# Side-chain preferences of a minibinder against an Acidobacteriota anti-sigma factor antagonist

The starting design was a 65-residue minibinder of three helices, set against an anti-sigma factor antagonist from an Acidobacteriota bacterium.

Target sequence: MGSQTMPLEITQRETNGIYLLALKGRLVLGQENGGLLAMTDNLLASGATRIVINLEQVNYVDSAGLGALIEIHRKTKAKGGGLKLCNLGPNLRRALEIARLLPIFETCPTETAAVASF

Starting binder sequence: SEEEEEEEEEVEEAVARLLRRIIDEGASDEEVIRILEEIIEILLDAGNYEAAEVYLDILKFIEGQ

This is the structural model for those sequences.
Amino acid sequence: MGSQTMPLEITQRETNGIYLLALKGRLVLGQENGGLLAMTDNLLASGATRIVINLEQVNYVDSAGLGALIEIHRKTKAKGGGLKLCNLGPNLRRALEIARLLPIFETCPTETAAVASF
Amino acid sequence: SEEEEEEEEEVEEAVARLLRRIIDEGASDEEVIRILEEIIEILLDAGNYEAAEVYLDILKFIEGQ
């Protein structure tokens, strides 16, 4: 029995052809990033092109997590759609700023705003 | 200082331009790797070792995909 890190939980919803992924936990190298990438790859293979990732309950991201976001962004754009991020907490916003990534992502304050901006 | 602010803006614009090539311009997997390497060099030359370290880790992640 040891300390348990929370795995990444991903809740998928859909509205008007836009897929909303609410993440809870840590977005880091390992099964967390692999699970997210596998889910988004399956969505794209099924014809999805517009994804919103809700980061409200993400409490930590490492560099591999940022890499996963870059790959999802690239893949959705390649399909003619796009990726939007919403509900960025201060720690994730700072991670994006340090990496010079904040201007590259489309960020919205809420899921509603992100959906509306498509 | 004003000179330092201008240099930071030039670095930021260069990195942003390269990232847009990855995201918006259909970069191949090989091009993504080369672009990430160029971003790392720009950041190291500018003395931004914190950001450069992040991109080194991103590069390793992408190469392992």

The binder's first helix lay against the target loop carrying R100, L101 and I104, and reached the target helix at H73, R74 and K77. Binder A27, D29 and V32, around the start of the second helix, gathered at target R74. The third helix ran along the target from S63 to E71 and also met I98 and A99.

All structures and binding outcomes described here were computational predictions, and none was measured. Each variant was built on, and compared with, the best design up to that point, termed the baseline. Substitutions always refer to the binder.

## The first and third helices

I22→P was predicted to impair binding severely. The isoleucine had only grazed target I70 and R74, yet with proline the binder could not be placed reliably. Proline lacks the amide hydrogen needed for helical hydrogen bonding, so the likely cause was distortion of the first helix.

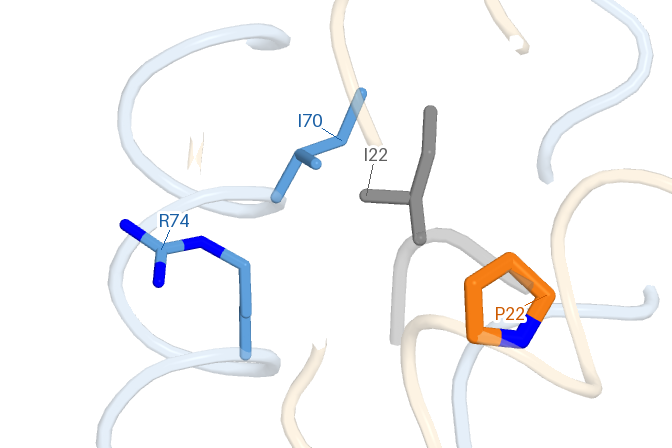
I22→P near target I70 and R74, with the old side chain in gray, the new one in orange and target residues in blue. Here and below, any dashes link polar atoms that lie close in one sampled model; the discussion ignores those that don't recur across predictions.

A16→L/I23→V/D57→P also scored far below the baseline. Binder L16 packed against target P103 and I104, the shorter V23 lost target R74, and P57 still touched target S63. A proline within the third helix was a plausible source of harm, although it was not tested separately.

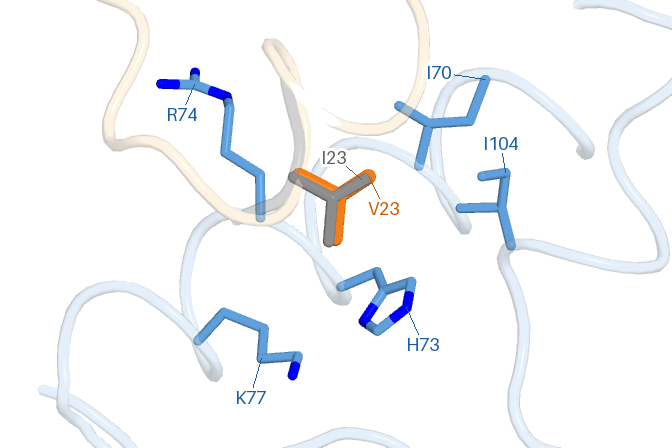
I23→V among target I70, H73, R74, K77 and I104.

V54→I was a better predicted binder and became the baseline. Valine had scarcely reached target S63, L66 and A99, whereas isoleucine packed against I98 and A99. Binder I23 also gained contact with target I70. The extra carbon probably filled space beside a hydrophobic patch.

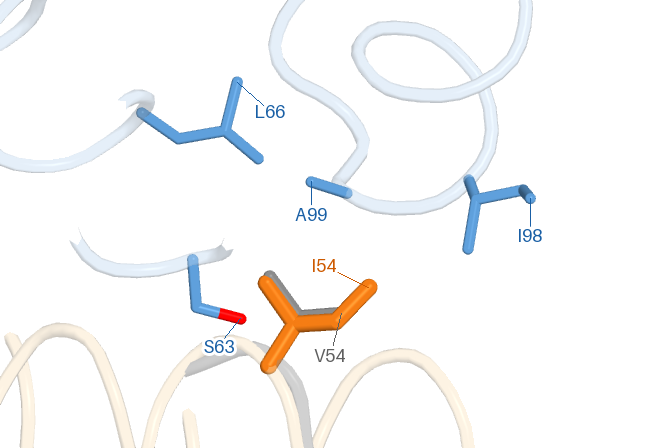
V54→I with target S63, L66, I98 and A99.

Y55→R was predicted to be highly damaging. The tyrosine had rested on target A99 and hydrogen-bonded to its backbone, and no dependable model of the complex emerged with arginine. A flexible, charged side chain presumably could not replace the ring, particularly so near target R100.

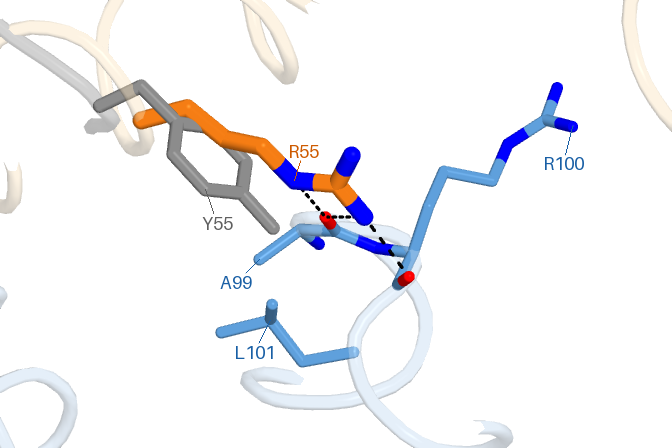
Y55→R beside target A99, R100 and L101.

S1→M/E12→R/I23→V scored below the baseline. Binder positions 1 and 12 had no stable target contact before or after. V23 kept target H73 and gained K77 but lost I70, R74 and I104, while binder F61 left target L29 and N33. Reduced hydrophobic packing offered one explanation, though the charge reversal at position 12 may have contributed.

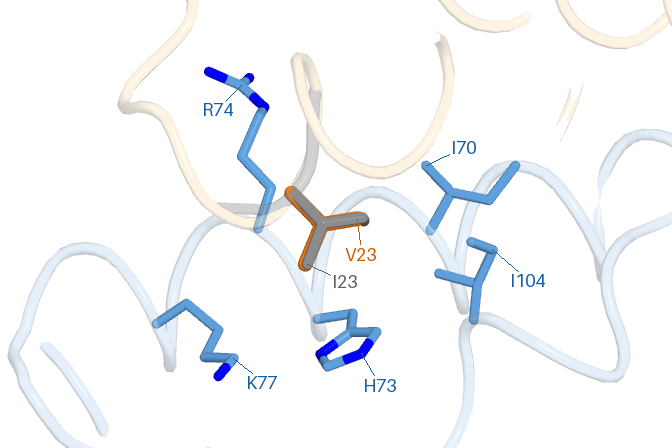
I23→V with target I70, H73, R74, K77 and I104.

I23→L/I62→F/G64→A was predicted to improve binding, and all three substitutions were carried forward. Binder L23 exchanged target R74 for F105 while keeping I70, H73 and I104. F62 spread across target G67, I70 and E71, where isoleucine had met only E71. The binder's new A64 made no lasting contact but may have steadied its helix, and binder D24 traded a salt bridge with target K77 for a hydrogen bond to H73. Broader nonpolar coverage could account for the gain, which could not be assigned to any one substitution.

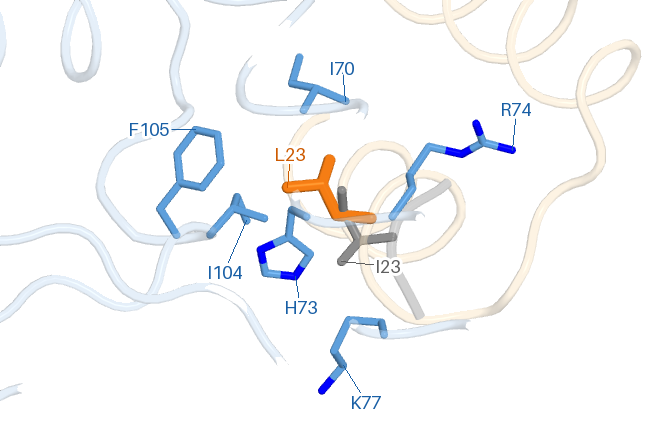
I23→L amid target I70, H73, R74, K77, I104 and F105.

## Around target H73 and R74

A27→T gave a poorer predicted binder. Both residues formed the same backbone hydrogen bond to target R74, so the contacts did not explain the decline. A branched side chain may have suited this binder loop less well.

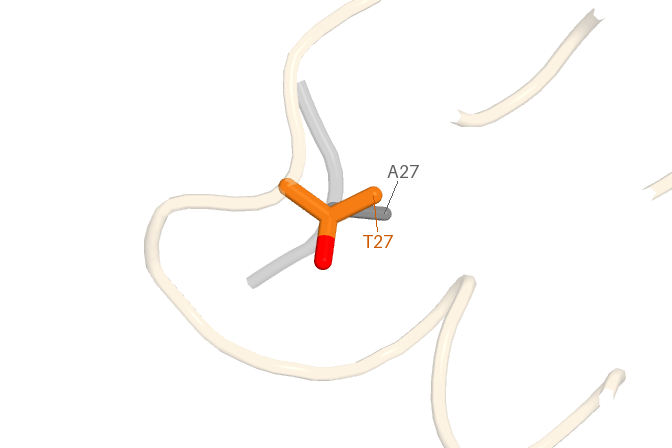
A27→T, with no target residue near enough to be drawn.

D24→S was predicted to impair binding. Serine lost the hydrogen bond to target H73 and found no other partner. Further along the helix, binder V15 and L19 lost target R100, and R20 lost target I104. The carboxylate, able to pair with either H73 or K77, may have helped hold the helix in place.

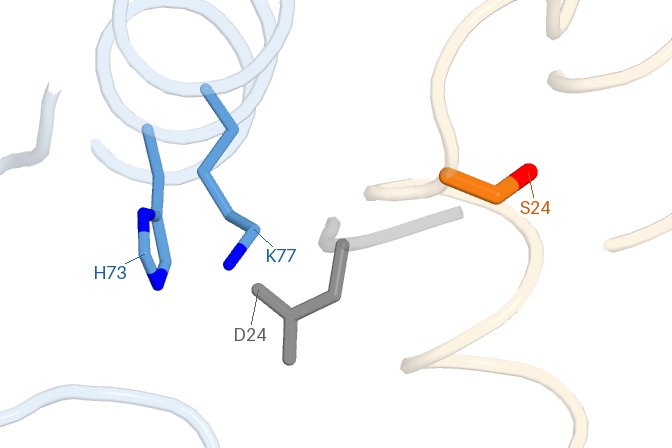
D24→S opposite target H73 and K77.

L23→W produced a far poorer predicted binder. Tryptophan hydrogen-bonded to target H73 and touched K77 and I104, but gave up I70 and F105, and binder D24 lost its own bond to H73. The indole was probably too bulky for the space that leucine had occupied.

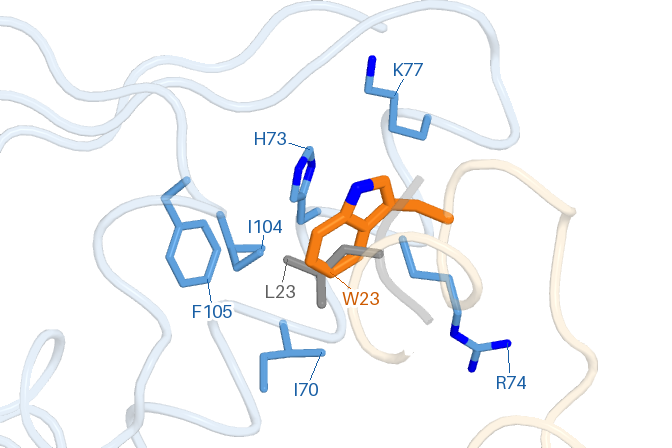
L23→W against target I70, H73, R74, K77, I104 and F105.

## The two faces beside target I70

I58→L was predicted to be tolerated, scoring level with the baseline, and was not retained. Leucine kept target I70 and exchanged S63 for L66. Binder I54 regained target A99, while I22 and V32 lost target R74 and F61 lost target L37. Either isomer apparently provided adequate packing.

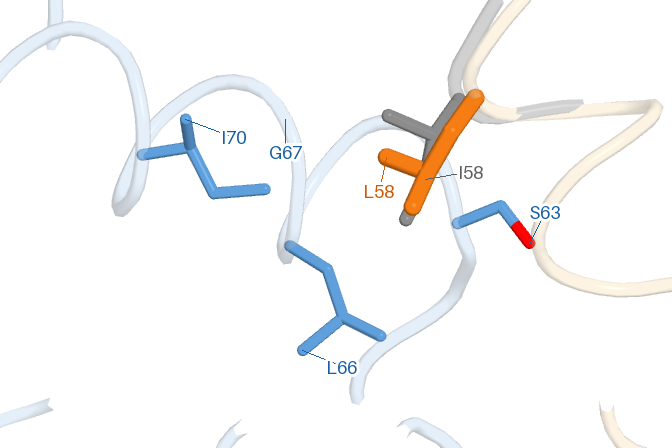
I58→L alongside target S63, L66, G67 and I70.

V15→T/L23→A/N48→Q scored below the baseline. Binder T15 drew back from target R100, while Q48 formed a hydrogen bond to it. A23 retained only target H73, leaving I70, I104 and F105. The new polar contact seemingly did not make up for the lost hydrophobic packing.

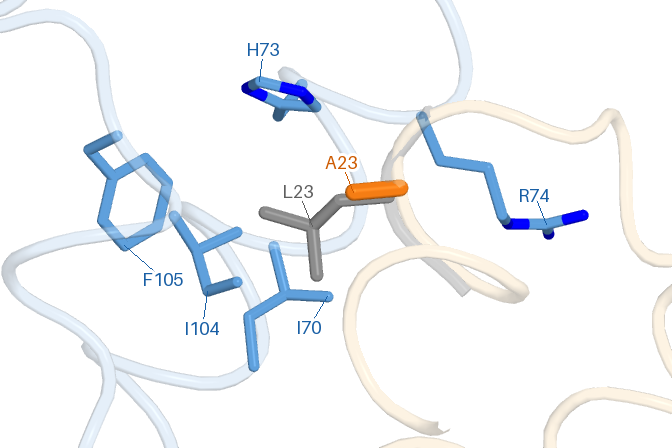
L23→A with target I70, H73, R74, I104 and F105.

A16→V/A27→R/D57→N was likewise a poorer predicted binder. Binder V16 reached target P103, R27 kept the backbone bond to target R74, and N57 stayed on target S63. However, binder L23 shifted from target I70 and F105 toward R74 and K77, and D24 lost its bond to target H73. This shift may have mattered, as may placing an arginine near R74.

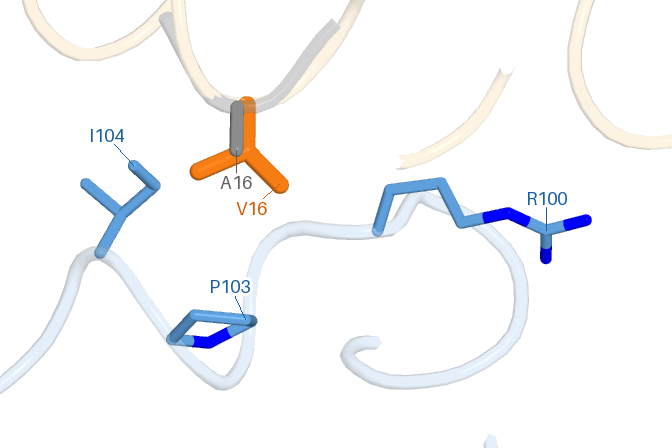
A16→V near target R100, P103 and I104.

I22→W/L23→T/I58→M was predicted to be damaging. Binder W22 moved from target R74 to I70 and hydrogen-bonded to E71, while M58 covered target L66, G67 and I70. T23 held only target H73, and binder A27 lost its backbone bond to target R74. Salt bridges from binder E8 to target R100 and from D24 to target K77 appeared, but probably could not offset a small, polar residue at position 23.

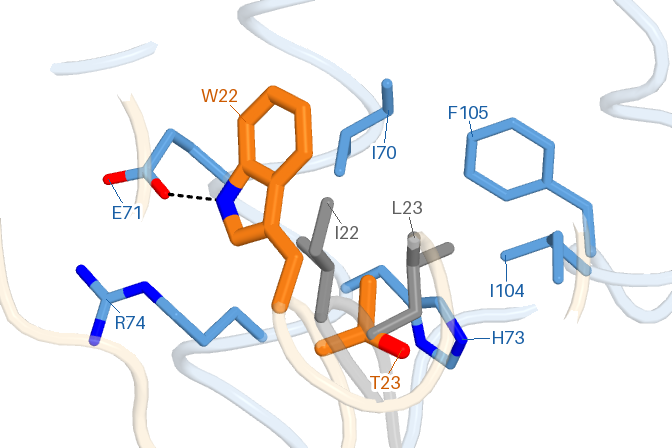
L23→T and I22→W with target I70, E71, H73, R74, I104 and F105.

L23→I/V32→I/E50→F also fell below the baseline. Binder I23 lost target F105 but added R74 and K77, and D24 switched from target H73 to K77. I32 and F50 kept their predecessors' partners, target R74 and I98, so their added bulk brought no new ones. The contacts did not single out a cause.

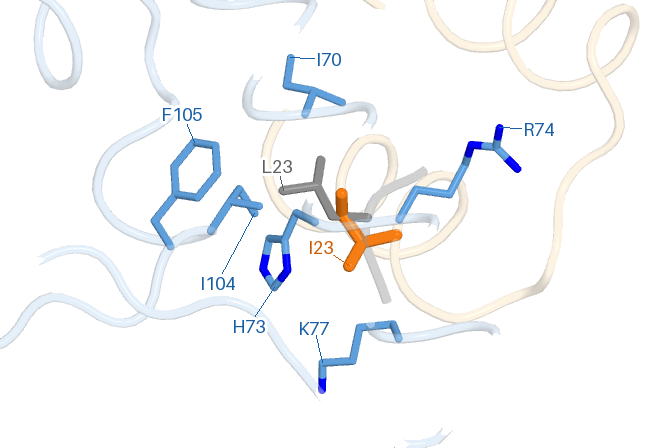
L23→I among target I70, H73, R74, K77, I104 and F105.

## The margins of the interface

A16→R/S28→D/D57→E left predicted binding essentially unchanged and was not adopted. Binder R16 packed against target I104, D28 remained at the fringe of target R74, and E57 stayed on target S63. A salt bridge also formed between binder E12 and target R100. These peripheral contacts were probably too exposed to solvent to add much.

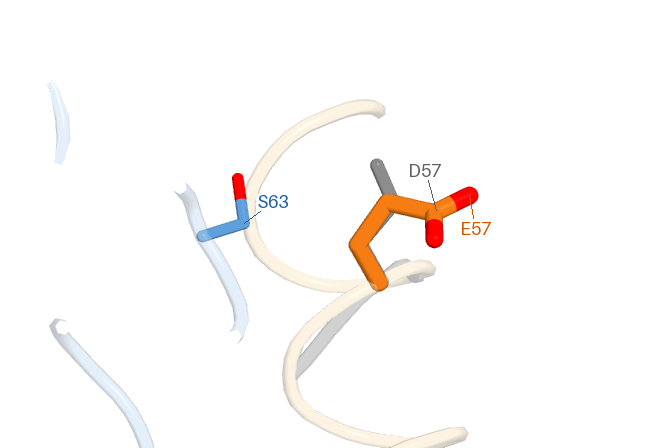
D57→E next to target S63.

A16→F/F62→Y/Q65→T was predicted to impair binding. Binder F16 lay on target P103 and I104, and T65 lost a marginal contact with target E71. Y62 hydrogen-bonded to E71 but left target G67 and I70, while binder I58 lost target I70 and F61 lost target A68. The hydroxyl may have drawn the ring away from the nonpolar surface.

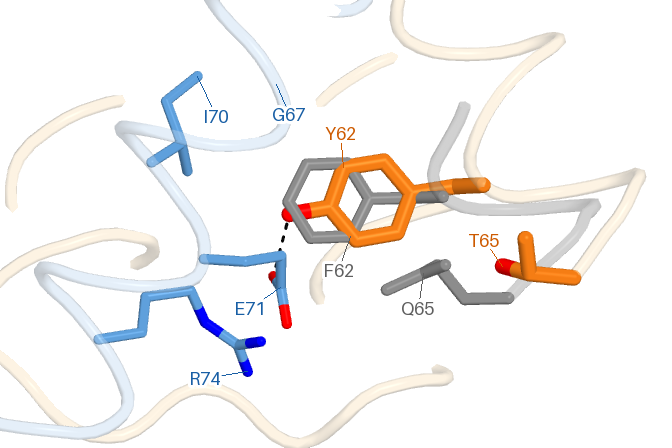
F62→Y and Q65→T with target G67, I70, E71 and R74.

## The pocket between target I70 and I104

L23→M was predicted to be neutral, and leucine was kept. Methionine reproduced the packing against target I70, H73, I104 and F105, although binder I22 lost target R74. A flexible hydrophobic side chain of similar volume appeared to serve equally well.

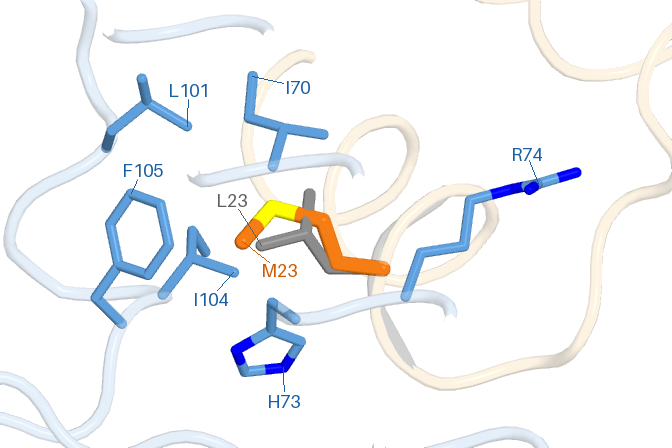
L23→M surrounded by target I70, H73, R74, L101, I104 and F105.

L23→A, made alone, scored below the baseline. Alanine reached only target H73, and binder L19 and I22 lost target R100 and R74, respectively. A salt bridge from binder E12 to target R100 did not rescue it. With the substitution isolated, an underfilled pocket was the most direct interpretation.

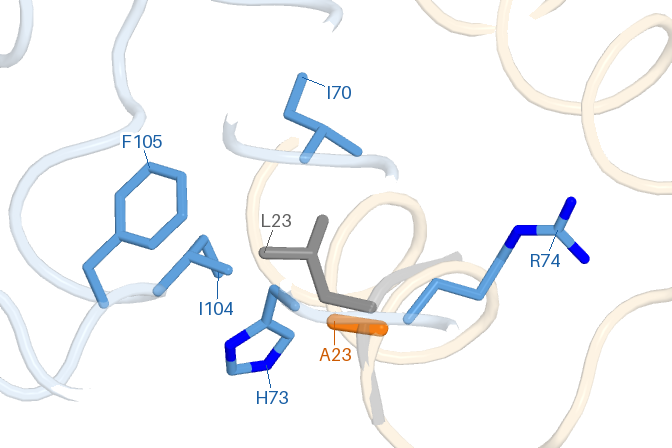
L23→A facing target I70, H73, R74, I104 and F105.

A16→I/L23→I/N48→Q scored about the same as the baseline and did not replace it. Binder I16 packed on target P103, Q48 hydrogen-bonded to target R100, and D24 moved from target H73 to K77. I23 exchanged target F105 for R74 but kept I70, H73 and I104. Contact with F105 therefore seemed dispensable, at least in this combination.

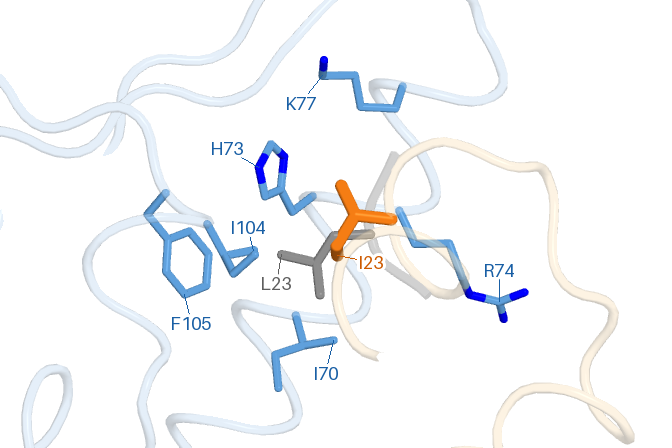
L23→I with target I70, H73, R74, K77, I104 and F105.

## What the target asks of a binder

The best design overall carried I23→L/V54→I/I62→F/G64→A. It was a far better predicted binder than the starting design, and its interface was modelled with confidence.

Final binder sequence: SEEEEEEEEEVEEAVARLLRRILDEGASDEEVIRILEEIIEILLDAGNYEAAEIYLDILKFFEAQ

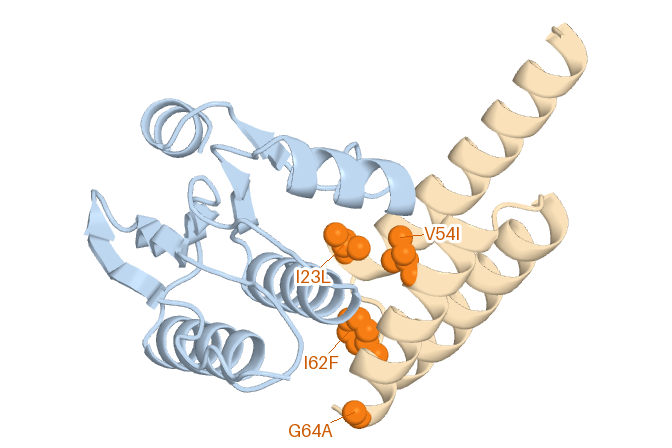
The final complex, with the target in pale blue, the binder in pale orange and side chains that differ from the start as orange spheres.

The predictions favored medium-sized hydrophobic side chains over much of the site. Binder position 23, between target I70, H73 and I104, did best with leucine or methionine, and isoleucine was tolerated in one combination. On the third helix, they favored isoleucine at 54 against target I98, tyrosine at 55 against A99, and isoleucine or leucine at 58 against I70. Phenylalanine at 62 covered target G67, I70 and E71 in the best design, though its contribution was never isolated.

Around this core, the predictions favored aspartate at binder position 24, within reach of target H73 or K77, and alanine at 27, whose backbone bonded to R74. Binder L19 on the target loop, D29 paired with target R74 and F61 on the target helix also carried the modelled interface but were never varied.

The predictions argued against proline within the helices, arginine in place of binder Y55, and either tryptophan or a small residue at position 23. Extra contacts at the rim, including those to target R100 and P103, came with no predicted gain, so the priority was to keep the nonpolar surface around target I70, I98, A99 and I104 closely packed.